Designing a minibinder for a DUF4180 protein

The target was a DUF4180 domain-containing protein from Planctobacterium marinum. Its site combined an exposed strand edge, the following loop and a neighbouring helix.

Target sequence: MTDTRDHTQVQGTLRLSLDAIQRILFIEATGPFESDFGEKYHAQILPLRDALKPISWGSLALLKGGESLLNDSIRSFLIASIKDARQLGLKVTALVLEPGSSDEVVQWWHSVYQETGLRYQIFEDRQQALSFLTLNIQP

The starting 65-residue minibinder: QEEEEEEEFAREFPSANGEGLNTVRVTLPRGTPPALLEEFLTDFKAAKTPKEAVEAVARFRRRRQ

The binder's second strand paired with the backbone of target L16, L18 and A20, while its second helix lay against target A20, I21, L48 and A51. All structures and binding outcomes here were computed, not measured. Each round changed the best binder so far, called the baseline.

1. T23->M and V24->F altered the pairing strand, where T23 had backbone hydrogen bonds with target L16 and L18, and V24 rested on target L18. The model returned greatly impaired binding. No reliable complex emerged; the larger side chains may have crowded the paired strands.

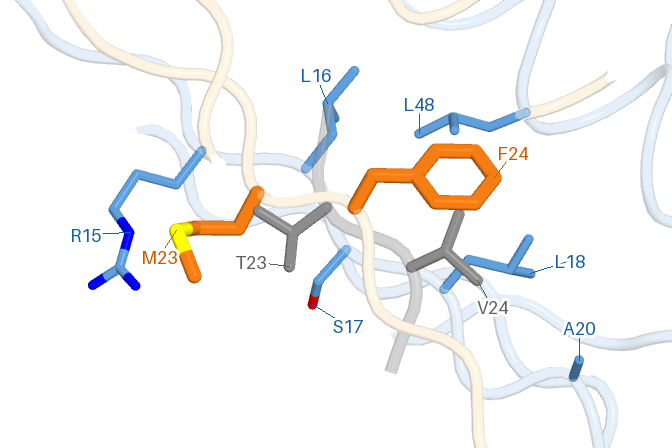
T23->M and V24->F near target L16, S17 and L18, with old side chains gray, new ones orange and target residues blue. Throughout, dashed lines are the polar contacts of just the one model drawn; the description keeps to bonds found in a majority of the models.

2. E19->M, L21->H, R25->A and T27->D came together. Binder E19 had formed a salt bridge with target K40, R25 had paired with target L18 and A20, and the other two made only glancing contacts. The predicted interaction was severely undermined. The binder could not be placed confidently, so the loss of the salt bridge was only one possible cause.

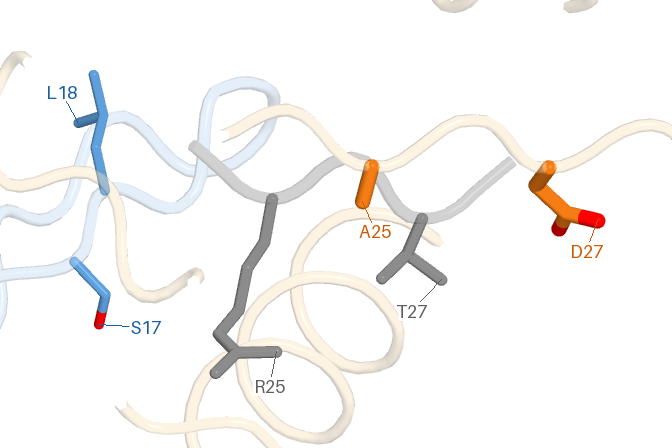
R25->A and T27->D, overlaid on the baseline pose beside target S17 and L18.

3. V24->Y and R25->L replaced a side-chain contact with target L18 and the backbone partner of target L18 and A20. The variant was predicted to be a far worse binder than the baseline. It had no dependable pose and shared an aromatic residue at position 24 with round 1, hinting at limited room there.

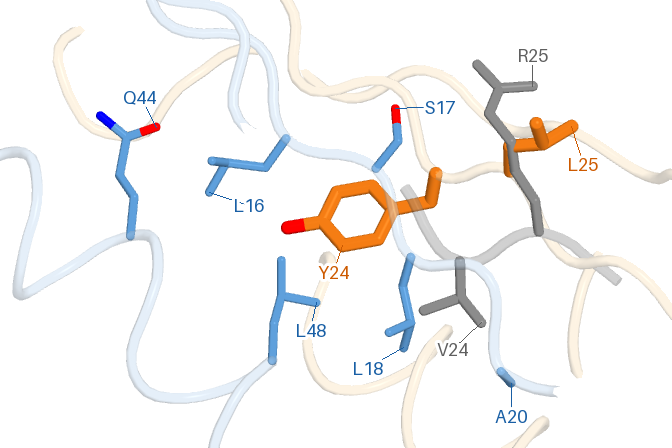
V24->Y and R25->L near target L16, L18 and A20.

4. This round combined A16->V, R25->H, L28->R and R61->V. Besides the pairing at R25, binder A16 had grazed target A43, L28 had grazed target I21, and R61 had packed against that isoleucine. Modelled binding fell sharply. H25 kept the pairing and added packing on target L18 and D19, but R28 and V61 made little contact. Losses around target I21 may have outweighed the gains, although binder V57 now reached it.

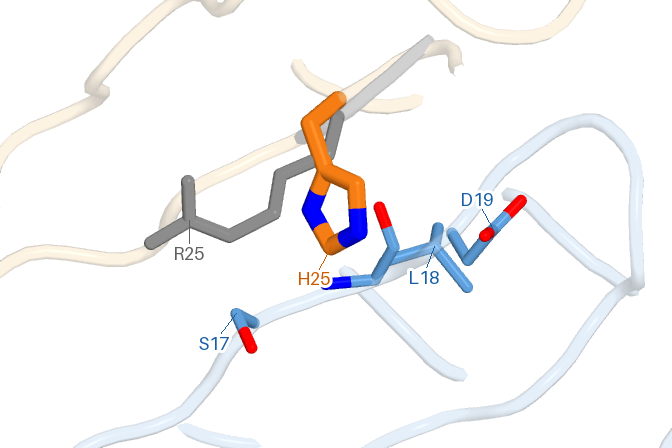
R25->H beside target S17, L18 and D19.

5. R25->F and R61->K replaced two arginines, one paired with target L18 and A20, the other lying on target I21. The predicted interaction was reinforced, and both changes entered the baseline. F25 kept the backbone bonds and covered target S17, L18, D19 and F26, while K61 stayed on target I21, joined by binder V57. The ring's broad packing plausibly helped, though neither change was tested alone.

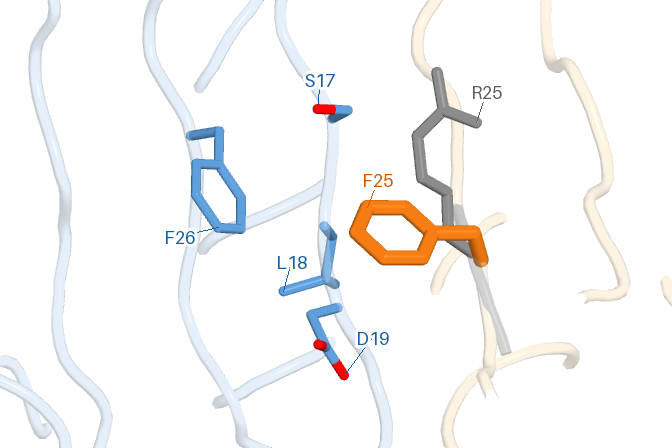
R25->F beside target S17, L18, D19 and F26.

6. S15->N, T23->Q, L28->W and K51->N changed residues that had touched target Q44, the strand edge, I21 (lightly) and A51, respectively. The variant was a far worse binder in the prediction. Q23 gained a hydrogen bond to target R15, but N15 loosened from target Q44 and W28 found no steady partner. One added bond apparently could not offset the rest.

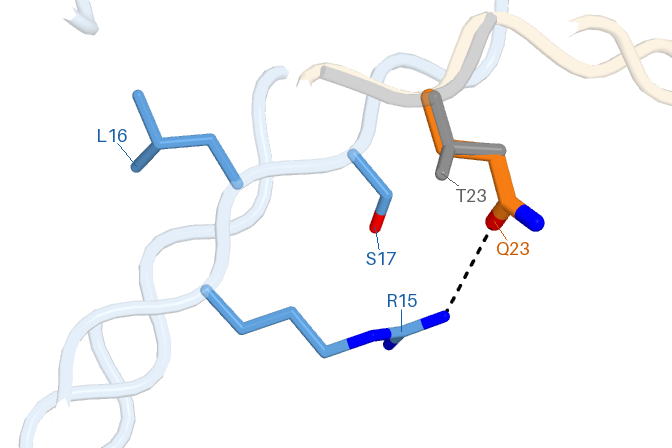
T23->Q beside target R15, L16 and S17.

7. A16->P and T27->G replaced an alanine with no steady contact and a threonine that brushed target I21. Computed binding was essentially unaltered, and the baseline stayed. Binder P16 met target P47, and G27 still brushed target I21, suggesting that both positions were peripheral.

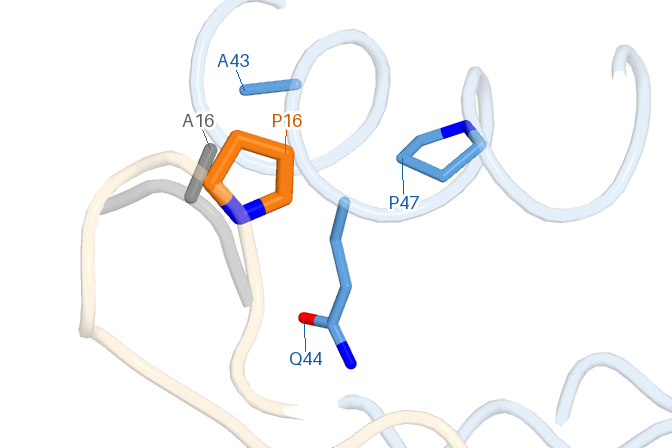
A16->P near target A43, Q44 and P47.

8. L21->N, T23->N, P50->K and V54->R spanned strand and helix. Binder L21 had skimmed target L16 and Q44, T23 had paired with the strand edge, and P50 and V54 had rested on target L48 and A51. The modelled interaction was badly undermined. No credible pose remained, perhaps because long, charged side chains suited that nonpolar patch poorly.

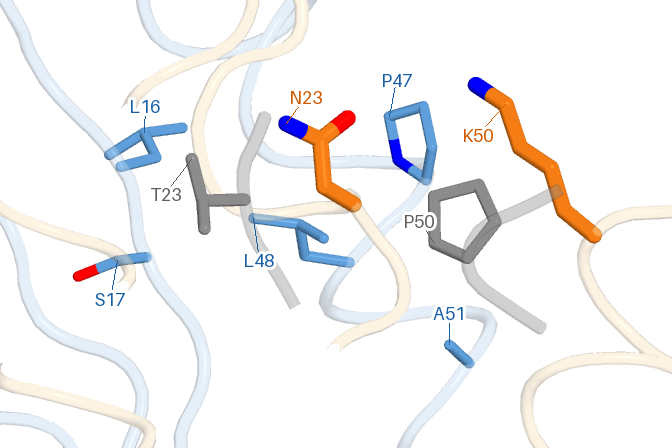
T23->N and P50->K, overlaid on the baseline pose near target L16, S17 and L48.

9. N22->I, T23->V, V26->A and P50->I followed. Binder N22 had hydrogen-bonded to target Q44 and, like P50, touched target L48; T23 had paired with the strand edge, and V26 had met target I21. The variant was predicted to bind better and became the baseline. I22 packed against target L16 and L48, V23 kept the pairing, and A26 and I50 kept their predecessors' partners. Binder N17 gained target Q44 and F60 gained target I21, while F25 lost target S17. Nonpolar contact with two leucines probably repaid the lost hydrogen bonds, but the four changes shared the credit.

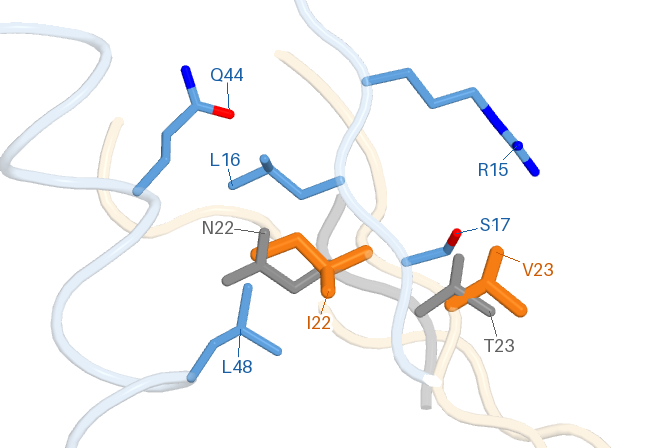
N22->I and T23->V near target L16, Q44 and L48.

10. S15->Y, V23->L, I50->W and K61->E changed the partners of target Q44, the strand edge, L48 and I21, whose backbone now took a hydrogen bond from binder K61. The model gave much poorer binding. With no trustworthy complex, excess bulk and the reversed charge both remained possible causes.

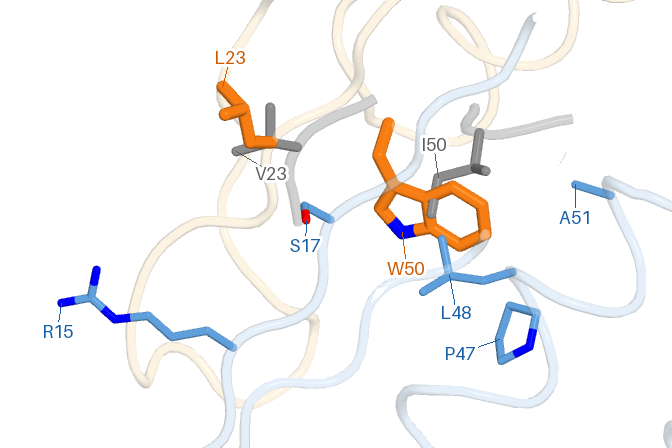
V23->L and I50->W near target S17, P47, L48 and A51.

11. I22->V, T27->H, L28->V and V54->G came next. Binder I22 had bridged target L16 and L48, T27 had grazed target I21, and L28 and V54 had packed against target I21 and A51. The predicted interaction was greatly weakened. No pose was convincing; shortening three nonpolar side chains may have left gaps, and glycine tends to destabilize helices.

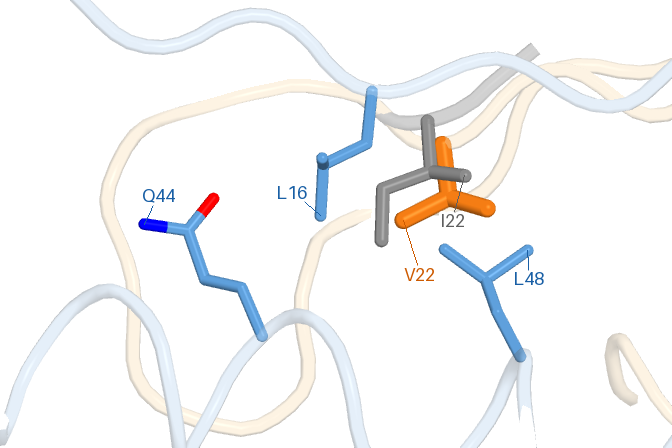
I22->V, overlaid on the baseline pose near target L16, Q44 and L48.

12. E19->V, F25->K, I50->V and K51->E replaced the salt bridge to target K40, the ring on target L18, D19 and F26, and contacts with target L48 and A51. The variant was modelled as a far worse binder. K25 retained only backbone bonds, and the other three made faint contacts, suggesting that strand pairing needed side-chain support.

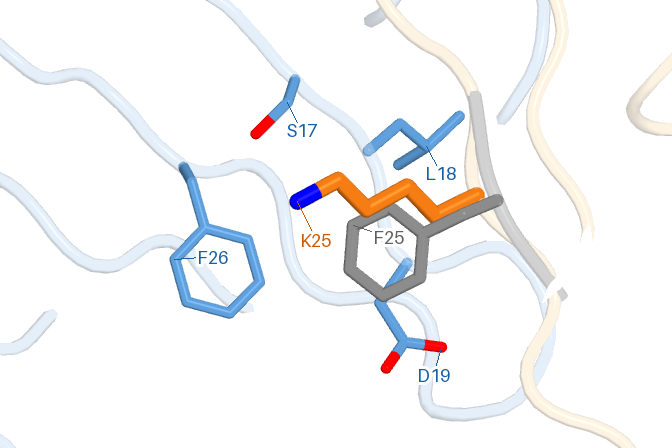
F25->K beside target L18, D19 and F26.

13. A16->R, E19->Y, F25->I and L28->M altered a faint contact with target A43, the same salt bridge and ring, and packing on target I21. Computed binding was heavily impaired. The binder had no reliable placement, so contacts could not explain the loss.

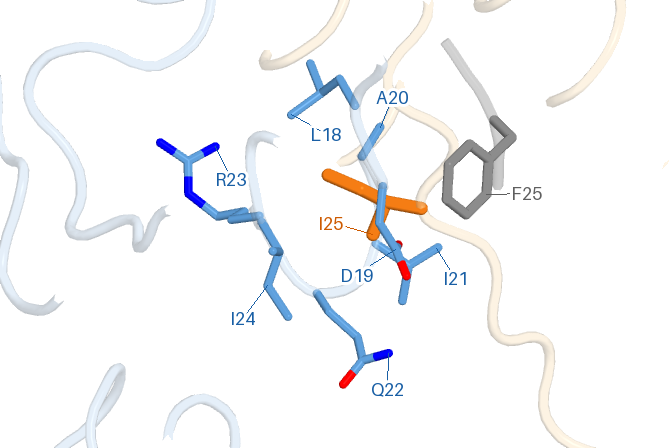
F25->I, overlaid on the baseline pose near target L18, D19 and A20.

14. S15->T and A16->P changed loop residues that had rested on target Q44 and grazed target A43. The predicted interaction was about undisturbed, and neither change was kept. T15 held target Q44, and P16 touched target Q44 and P47. As in round 7, the proline's extra contact seemed to add little.

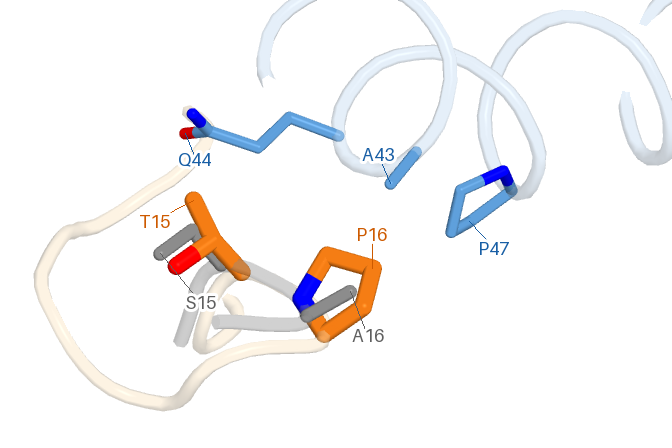
S15->T and A16->P near target A43, Q44 and P47.

15. V23->D, V24->F, V54->E and K61->V replaced partners of the target's strand edge, L18, A51 and I21. The variant was expected to bind far worse than the baseline. No clear pose emerged. Aspartate's poor fit to strands, a charge facing target A51 and another ring at position 24 were all plausible causes.

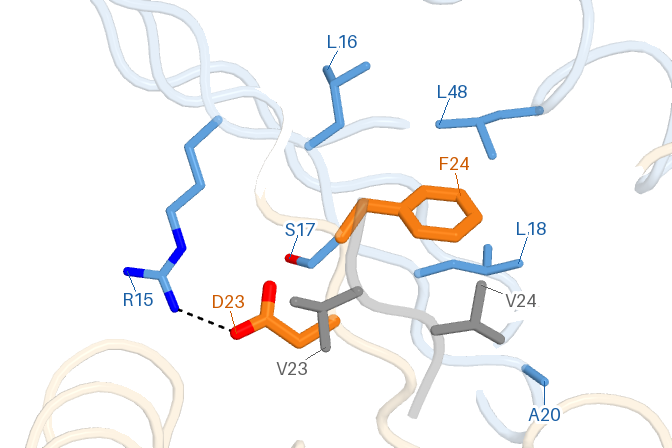
V23->D and V24->F near target L16, S17 and L18.

16. E19->I and K61->D changed the residues that bonded to target K40 and the backbone of target I21. The model reported strongly impaired binding. Both bonds vanished, leaving glancing contacts, and binder N17 and K51 lost their packing on target Q44 and A51. The two polar links may have anchored opposite ends of the interface.

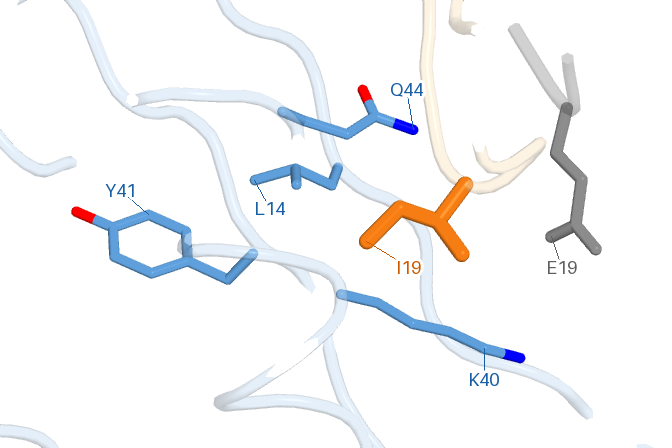
E19->I near target L14, K40 and Q44, with the baseline binder overlaid on the new pose.

The best predicted binder was the round 9 design, carrying N22->I, T23->V, R25->F, V26->A, P50->I and R61->K, and its interface was modelled with confidence.

Final sequence: QEEEEEEEFAREFPSANGEGLIVVFATLPRGTPPALLEEFLTDFKAAKTIKEAVEAVARFKRRRQ

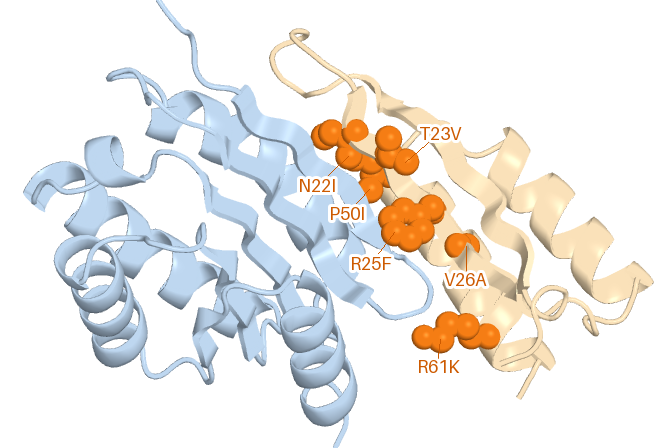
The final complex, with the target pale blue, the binder pale orange and side chains that differ from the start as orange spheres.

The predictions favored a binder strand paired through positions 23 and 25 with target L16, L18 and A20, supported by nonpolar side chains: isoleucine at 22 against target L16 and L48, compact valines at 23 and 24, and phenylalanine at 25 reaching target F26. Binder I50 and V54 covered target L48 and A51, while binder A26, L28, V57 and F60 surrounded target I21. An acid at 19 for target K40 and a lysine at 61 for the backbone of target I21 completed the interface.

The predictions disfavored variants with rings at binder position 24, charges at 50 or 54, acids at 61, or the loss of E19 or F25. Because these changes always came with others, each was a caution rather than an isolated effect.